# Fitting a nanobody to a bacterial colanic acid biosynthesis acetyltransferase

The site on this colanic acid biosynthesis acetyltransferase is mostly loop, with nonpolar side chains interspersed among polar and acidic groups. A binder has to cover the greasy parts while finding partners for the polar atoms it buries. All structures here are computed, and each verdict rests on a prediction of the interface, with no affinity measured.

Target sequence: MFGAKLPWRCQIAGSVRVYFPWALCVGKHVAISHGVVLYNLGGISIGSRVVISQDVYFCGGTHDYTNPTFPLVQMPIVIGDDVWIGAGAFIGPGVTVGQGAVVGARAVVTKDVLPWKVVAGNPASIIKDRLIPHPQNDLS

Starting nanobody: EVQLVESGGGLVQAGGSLRLSCVASGITSGLDSAAWYRQPPGNERDWVATIFGDYTVYADSVKGRFTVSRDNAKNTLYLQMNSLEPEDTATYYCWDKSRRIWGQGTLVTVSS

Folding the sequences together gives this model.
């Protein structure tokens, strides 16, 4: 009989850069690999059971180039539960990645990603459904 | 020009409900991708919920209690808040993600 309680764990590589640590929320069982940059000017919320592969860039702000003063605009990023982000992907300002979505390696995501979709390319677009529905998938 | 105006805030007892509205003026194509954020007194702006297409995503702290919806005929985004707790006290902002426009906010105070 083993009744082990598994601790909630996040694995964040030492090379990860977080520009504004107070504006980052991370859920349980999140893995963030080497070279990831969290430019979280407008804040970043990351859910639980998220895998972020190496060299992913999160860009949480931009300038309004349609206004002649070129002002900085806060564009918060939200990553839902159960998301997998492939190596070298770019997550653009204001993007929400829905629960269970997969972002392909080196994808450039500039628009919201629907739940349980796989997106790829530059600009990223849906290439298929993720076939594993997951309200109860426990990766811990 | 496009403007967002939140309303429906106010003082409510813990356990109570409020419905917030965010009316967008100056638009013709509705609020396809929008979100609610809140800023507790003296704190940073926190994400509450996002709606895009037919899908909604909620922060863990509000799941099961809050519901986001919209009525594109009225260019209006709603936030139904049930089972309110004192920690829900904040200024609530709506955000039109595609047009990159924030509303001015509406204050919600939940008393114990």
């Amino acid at each position: 009989m083993f009744g082990a309680k598994l601790p909630w764990r996040c694995q964040i590589a030492g090379s990860v850069r977080v520009y504004f640590p107070w504006a980052l929320c991370v859920g349980k069982h999140v893995a963030i690999s080497h070279g990831v940059v969290l430019y979280n000017l407008g804040g970043i919320s990351i859910g639980s059971r998220v895998v972020i592969s190496q060299d992913v860039y999160f860009c949480g702000g931009t300038h309004d180039y349609t206004n002649p003063t070129f002002p900085l605009v806060q564009m918060p990023i939200v990553i839902g539960d159960d998301v997998w982000i492939g190596a070298g992907a770019f997550i653009g300002p204001g993007v929400t990645v829905g629960q269970g979505a997969v972002v392909g390696a080196r994808a450039v995501v500039t628009k919201d990603v629907l739940p349980w979709k796989v997106v790829a390319g530059n600009p990223a677009s849906i290439i298929k459904d993720r076939l594993i529905p997951h309200p109860q998938n426990d990766l811990s | 020009e496009v403007q967002l105006v939140e309303s429906g805030g106010g003082l409510v007892q813990a356990g109570g409900s409020l419905r917030l509205s965010c009316v967008a003026s100056g638009i013709t194509s509705g609020l396809d991708s929008a979100a609610w954020y809140r800023q507790p007194p003296g704190n940073e702006r926190d994400w509450v919920a996002t709606i895009f297409g037919d899908y909604t995503v909620y922060a863990d702290s509000v799941k099961g209690r809050f519901t986001v919806s919209r009525d594109n005929a009225k260019n209006t985004l709603y936030l139904q808040m049930n089972s309110l707790e004192p920690e829900d006290t904040a200024t609530y902002y709506c955000w039109d993600k595609s047009r990159r426009i924030w509303g001015q906010g509406t204050l919600v105070t939940v008393s114990s």

Numbering is sequential along each chain, not by an antibody scheme. Mutations are always in the binder, and each mutant is made from and compared with the baseline, the best design so far.

## 1. Position 52

In CDR2, p.Phe52Leu is predicted to strengthen binding. Phenylalanine rests against target Thr96, Asp112, Val113, Leu114 and Pro115, while leucine keeps only Asp112 and Leu114. The binder shifts, bringing its Trp47 onto target Pro76 but losing other contacts, including the hydrogen bond from its Lys97 to target Thr96. The contacts alone do not explain the gain, though a smaller side chain may let the binder settle more comfortably. This mutant becomes the baseline.

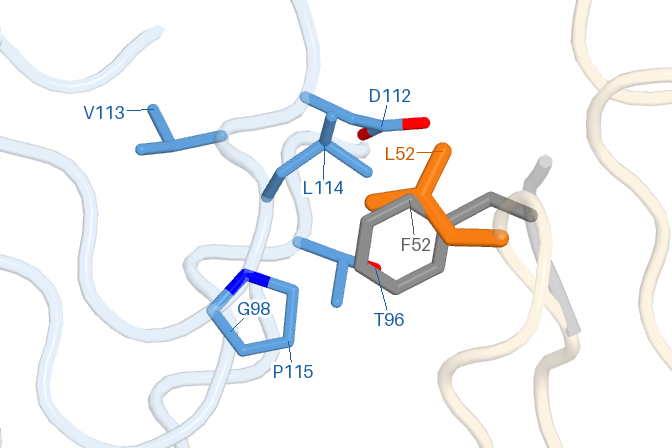
Binder p.Phe52Leu near target Asp112, Leu114 and Pro115, with the old side chain gray, the new one orange and target residues blue. In every panel, a dashed line is a polar contact in that particular model; the text counts only contacts that most of the models share.

## 2. Positions 33, 55 and 95

Together, p.Ser33Asn, p.Tyr55Trp and p.Trp95Tyr are predicted to bind far better. In CDR1, Asn33 keeps serine's hydrogen bond to target Asp112, and in CDR3, Tyr95 stays against target Met75. In CDR2, Trp55 covers target Thr96, Gly98, Gln99 and Pro115 as tyrosine does, and also reaches Gly80. A broad ring plausibly suits a surface that glycines leave open.

Binder Leu52 now touches target Pro115, while framework Arg45 meets target Val73 and forms a backbone-to-backbone hydrogen bond with Gln74. The credit cannot be divided among the mutations, and all three enter the baseline.

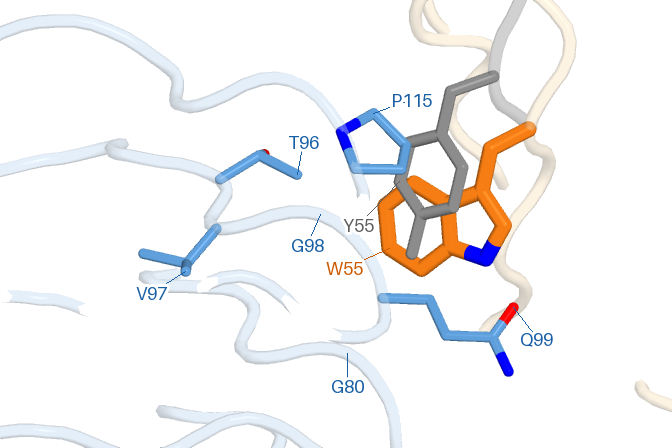
Binder p.Tyr55Trp with target Gly80, Thr96, Gly98, Gln99 and Pro115.

## 3. Position 52

With p.Leu52Gly, computed binding goes down sharply. No reliable bound arrangement emerges, so there are no new contacts to inspect. Glycine removes the side chain lying on target Asp112, Leu114 and Pro115, probably leaving a gap and a looser CDR2.

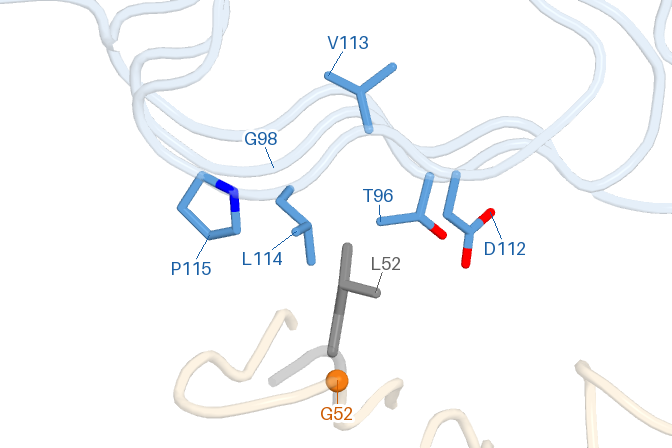
Binder p.Leu52Gly near target Asp112, Leu114 and Pro115.

## 4. Positions 52, 55 and 57

The combination of p.Leu52Phe, p.Trp55Phe and p.Val57Ala is predicted to be very harmful, and the binder's placement becomes uncertain. It restores the bulkier ring at 52, shrinks the ring at 55 and shortens the side chain touching target Val78. Any of these CDR2 changes could spoil the fit.

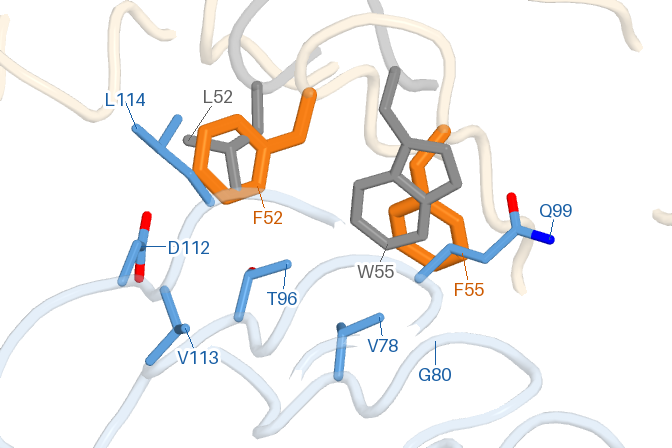
Binder p.Leu52Phe and p.Trp55Phe with target Val78, Thr96, Gln99, Asp112 and Leu114.

## 5. Positions 55, 95 and 97

A mutant carrying p.Trp55Asn, p.Tyr95Met and p.Lys97Arg is predicted to bind much worse, with no dependable docking. Baseline Lys97 forms a salt bridge with target Asp112 and hydrogen bonds to Thr96 and the Gly94 backbone. Arginine keeps the charge in a larger group that may not fit there, but the loss of two aromatic rings could equally be responsible.

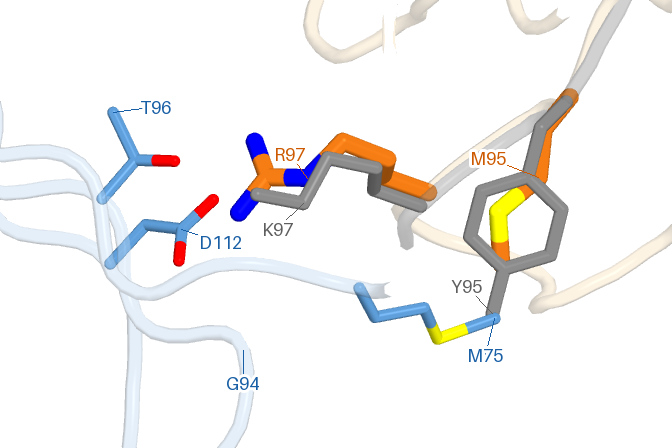
Binder p.Lys97Arg and p.Tyr95Met, laid onto the earlier design's pose, with target Met75, Gly94, Thr96 and Asp112.

## 6. Position 52

On its own, p.Leu52Pro is predicted to weaken binding severely, leaving the complex poorly defined. Proline is nonpolar, but it lacks leucine's reach toward target Leu114 and Pro115. It also constrains the backbone and removes an amide hydrogen, which may distort CDR2.

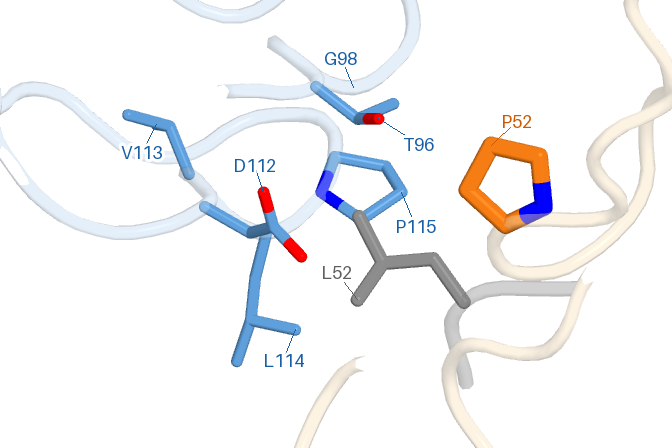
Binder p.Leu52Pro beside target Asp112, Leu114 and Pro115.

## 7. Positions 52, 53 and 55

Computed binding falls steeply with p.Leu52Phe, p.Gly53Ala and p.Trp55Phe, and no trustworthy pose remains. Binder Gly53 has no consistent contact with the target, though alanine could restrict the CDR2 turn. The two phenylalanines also appear in mutant 4, which casts suspicion on that pair without singling out either.

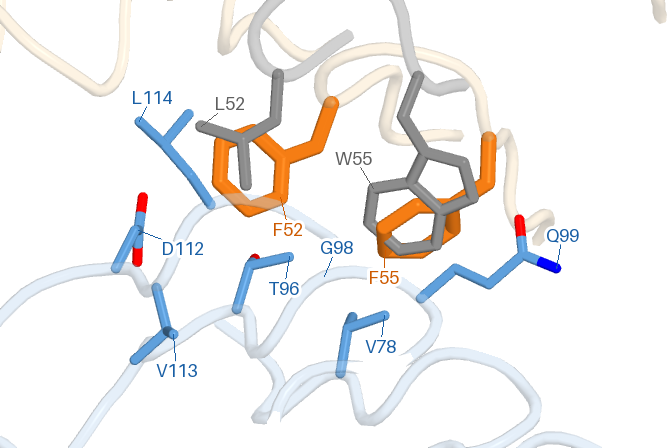
Binder p.Leu52Phe and p.Trp55Phe with target Thr96, Gly98, Gln99, Asp112 and Leu114.

## 8. Positions 52, 55 and 95

Combining p.Leu52Pro, p.Trp55Phe and p.Tyr95Trp is predicted to be strongly harmful. The binder cannot be placed with confidence. Proline at 52 has that effect alone, so this says little about the smaller ring at 55 or the larger one facing target Met75.

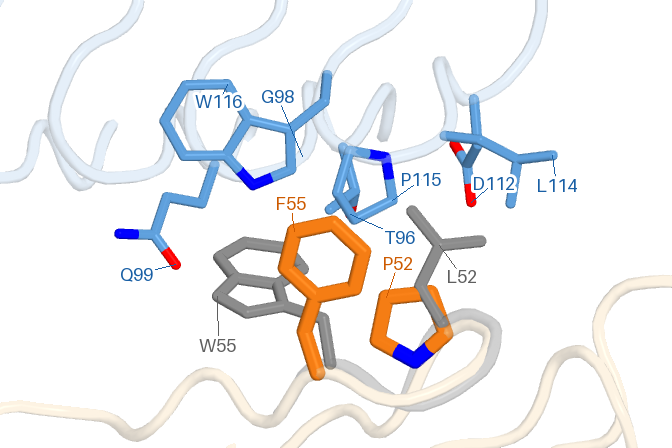
Binder p.Trp55Phe and p.Leu52Pro, laid onto the earlier design's pose, near target Thr96, Gln99, Asp112 and Pro115.

## 9. Positions 33, 52 and 95

With p.Asn33Ala, p.Leu52Arg and p.Tyr95Phe, the nanobody is predicted to bind far worse and has no settled position. Alanine cannot keep the hydrogen bond to target Asp112, and phenylalanine drops a hydroxyl. Arginine might seem a partner for Asp112, but it also brings a long, charged side chain toward nonpolar Leu114 and Pro115. The effects cannot be separated.

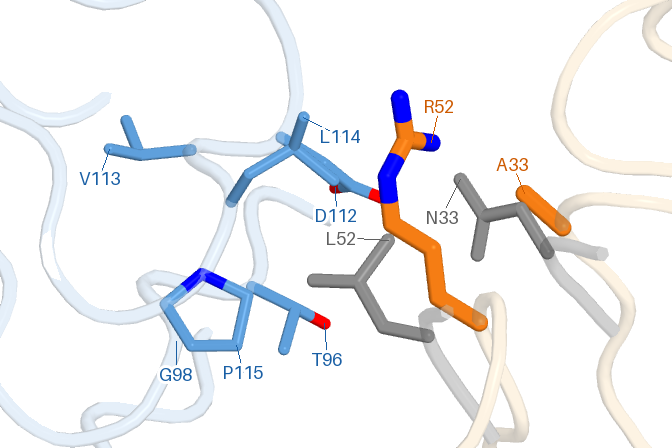
Binder p.Leu52Arg and p.Asn33Ala near target Asp112, Leu114 and Pro115.

## 10. Position 55

The single mutation p.Trp55Ile is predicted to weaken binding greatly, and no convincing complex forms. Isoleucine is hydrophobic but compact and branched, so it probably cannot replace a flat ring spanning target Gly80, Thr96, Gly98, Gln99 and Pro115.

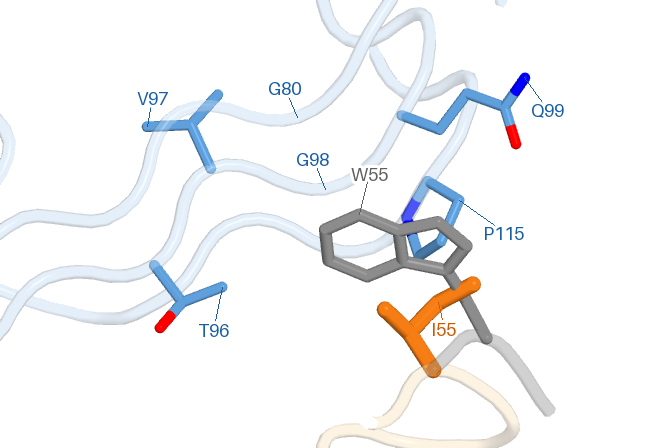
Binder p.Trp55Ile with target Gly80, Thr96, Gly98, Gln99 and Pro115.

## 11. Positions 33, 55 and 95

Under p.Asn33Tyr, p.Trp55Tyr and p.Tyr95Trp, computed binding goes far down and the docking is unresolved. Positions 55 and 95 revert to their starting residues, so this design differs from mutant 1 only in having tyrosine for serine at 33. Since mutant 1 does dock, a large ring may crowd target Asp112, although the reversions may also contribute to the drop.

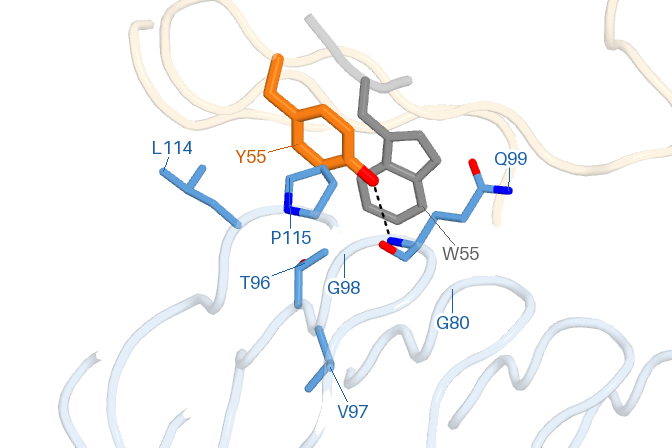
Binder p.Trp55Tyr with target Gly80, Thr96, Gly98, Gln99 and Pro115.

## 12. Position 55

Introducing p.Trp55Thr is predicted to be very harmful, again without a credible pose. Threonine offers a hydroxyl but little surface to lay over target Gly98, Gln99 and Pro115. Taken with isoleucine, it suggests that breadth matters here, whether the replacement is polar or not.

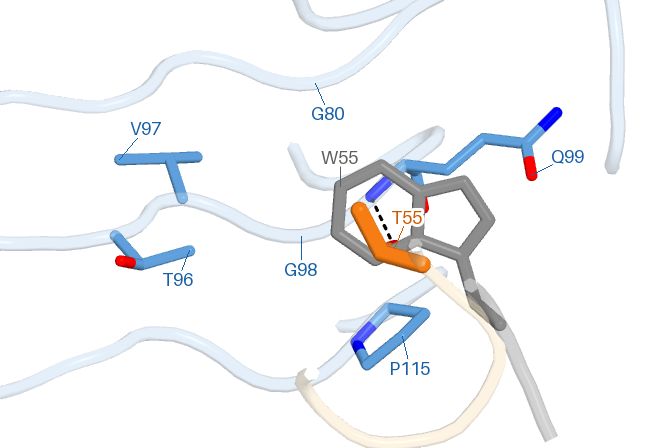
Binder p.Trp55Thr near target Gly98, Gln99 and Pro115.

## 13. Positions 33, 55 and 95

The mutant with p.Asn33His, p.Trp55Ser and p.Tyr95Ile is predicted to bind much worse, and its orientation is uncertain. Serine at 55 is smaller still than threonine and could be enough to account for this. The effects of histidine near target Asp112 and isoleucine near Met75 remain unknown.

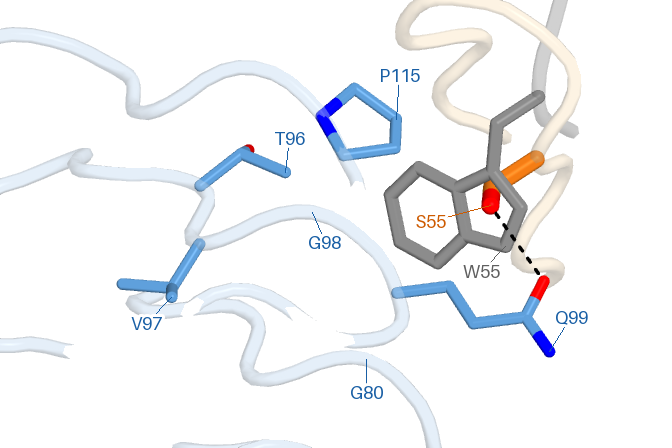
Binder p.Trp55Ser with target Gly80, Thr96, Gly98, Gln99 and Pro115.

## 14. Positions 52, 95 and 97

A large fall in computed binding follows p.Leu52Pro, p.Tyr95Leu and p.Lys97Tyr, with no reliable complex. Tyrosine at 97 cannot form lysine's salt bridge to target Asp112. However, the already unfavorable proline at 52 prevents any separate verdict on the CDR3 mutations.

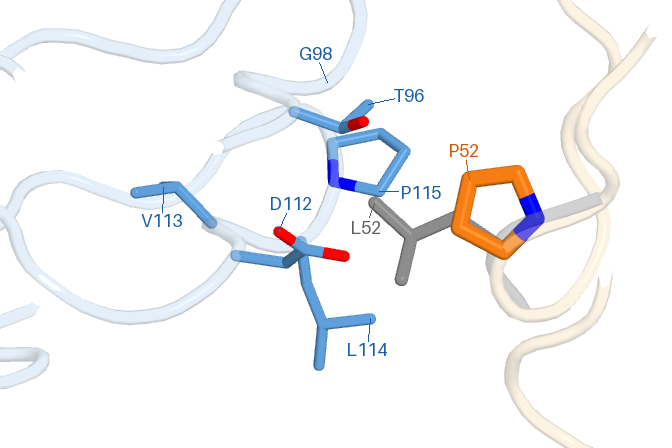
Binder p.Leu52Pro, laid onto the earlier design's pose, near target Asp112, Leu114 and Pro115.

## 15. Position 52

Replacing leucine through p.Leu52Val is predicted to weaken binding considerably. This mutant does dock: valine keeps target Asp112 and Leu114 and picks up Thr96, but no longer reaches Pro115. Binder Asn33 loses its hydrogen bond to target Asp112, and binder Glu44 leaves target Gln74. A shorter side chain that branches nearer the backbone apparently disturbs the fit well beyond its own position.

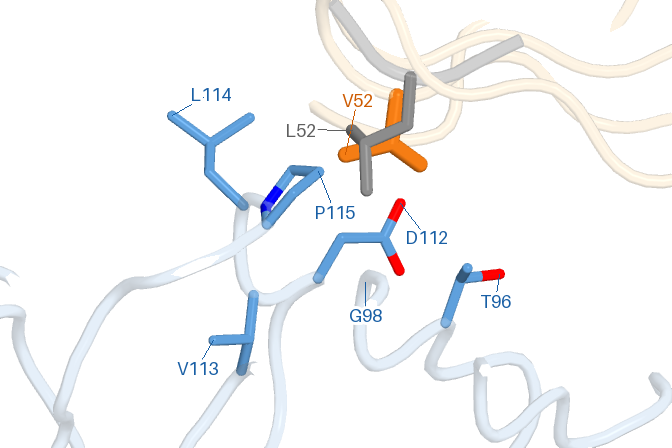
Binder p.Leu52Val with target Thr96, Asp112, Leu114 and Pro115.

## 16. Position 50

In CDR2, p.Thr50Gln is predicted to be helpful. Threonine only grazes target Thr96, whereas glutamine lies against it and hydrogen bonds to both Thr96 and Asp112. Binder Lys97 also gains close contact with target Asp112. The longer side chain seems to bring its amide within reach of these polar groups. This mutant becomes the baseline.

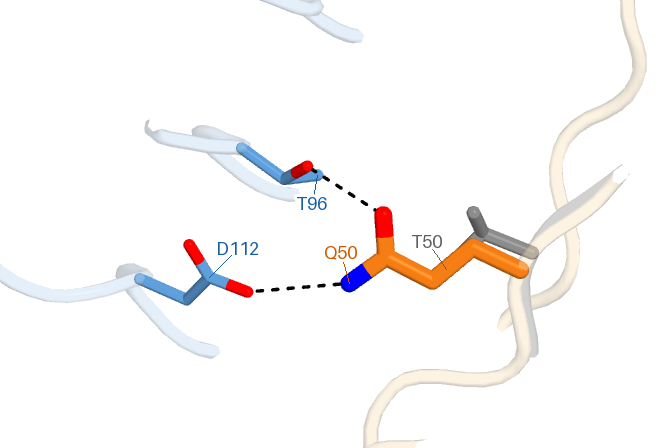
Binder p.Thr50Gln with target Thr96 and Asp112.

## 17. Position 100

The CDR3 mutation p.Arg100His is predicted to be harmless, leaving computed binding about the same. Arginine has no persistent target contact in the baseline, and histidine merely brushes target Thr66. The position appears peripheral, and the baseline keeps arginine.

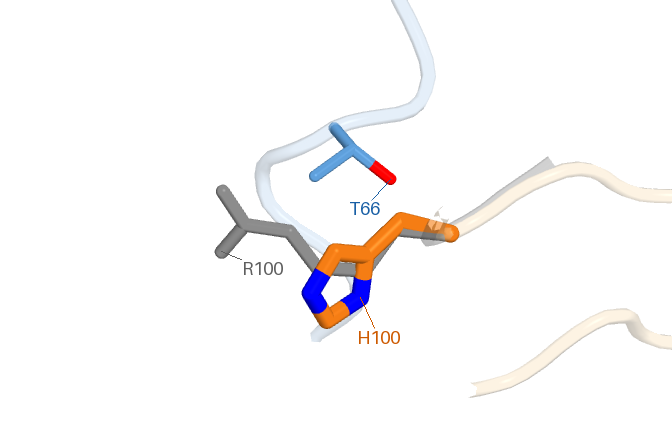
Binder p.Arg100His with target Thr66.

## 18. Positions 33, 52 and 55

Restoring the starting residues with p.Asn33Ser, p.Leu52Phe and p.Trp55Tyr is predicted to weaken binding drastically, leaving no well-defined pose. The baseline's contacts from target Gly80 across to Asp112 and Pro115 may depend on these side chains fitting together. Binder Gln50 and Tyr95 do not make up for their joint replacement.

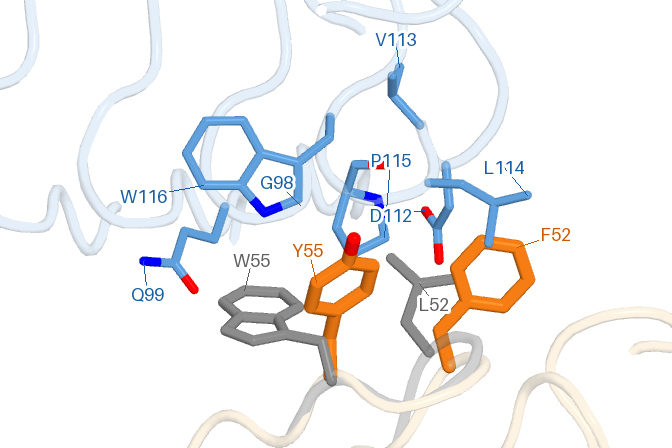
Binder p.Leu52Phe and p.Trp55Tyr, laid onto the earlier design's pose, near target Gly98, Gln99, Asp112, Leu114 and Pro115.

## The resulting design and what the site favors

The best design is mutant 16, carrying p.Ser33Asn, p.Thr50Gln, p.Phe52Leu, p.Tyr55Trp and p.Trp95Tyr. It is predicted to bind far better than the starting nanobody, and its interface is modelled with confidence.

Final sequence: EVQLVESGGGLVQAGGSLRLSCVASGITSGLDNAAWYRQPPGNERDWVAQILGDWTVYADSVKGRFTVSRDNAKNTLYLQMNSLEPEDTATYYCYDKSRRIWGQGTLVTVSS

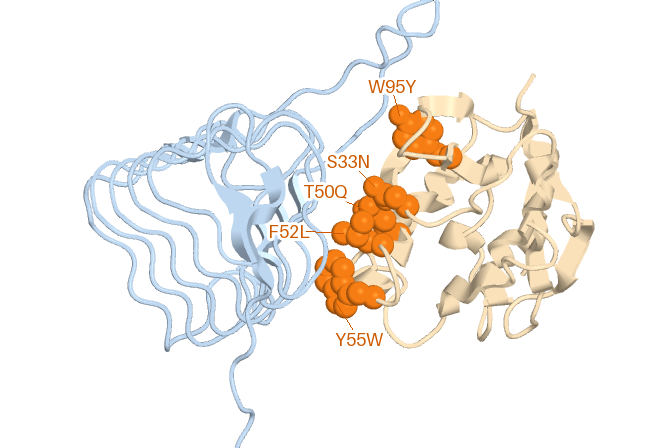
The final complex, with the target pale blue, the binder pale orange and side chains that differ from the start as orange spheres.

The predictions favor a polar cluster around target Asp112, made of binder Asn33, Gln50 and positively charged Lys97, with the last two also bonding to target Thr96. Of these, only glutamine's benefit is isolated. Beside the cluster, they favor leucine at binder 52 against target Leu114 and Pro115, and broad, flat tryptophan at 55 over target Gly80, Gly98 and Gln99.

Binder Tyr37, Glu44, Arg45, Trp47, Val57, Tyr95 and Trp102 cover the target stretch from Leu72 to Val78, largely through nonpolar contact, with hydrogen bonds to Gln74. None is tested alone, so keeping them is a cautious choice. Binder position 100 appears to offer some freedom.

The predictions argue most clearly against glycine, proline or valine at 52 and isoleucine or threonine at 55. Phenylalanine at 52 is also less favored than leucine, and a bulky ring at 33 is suspect.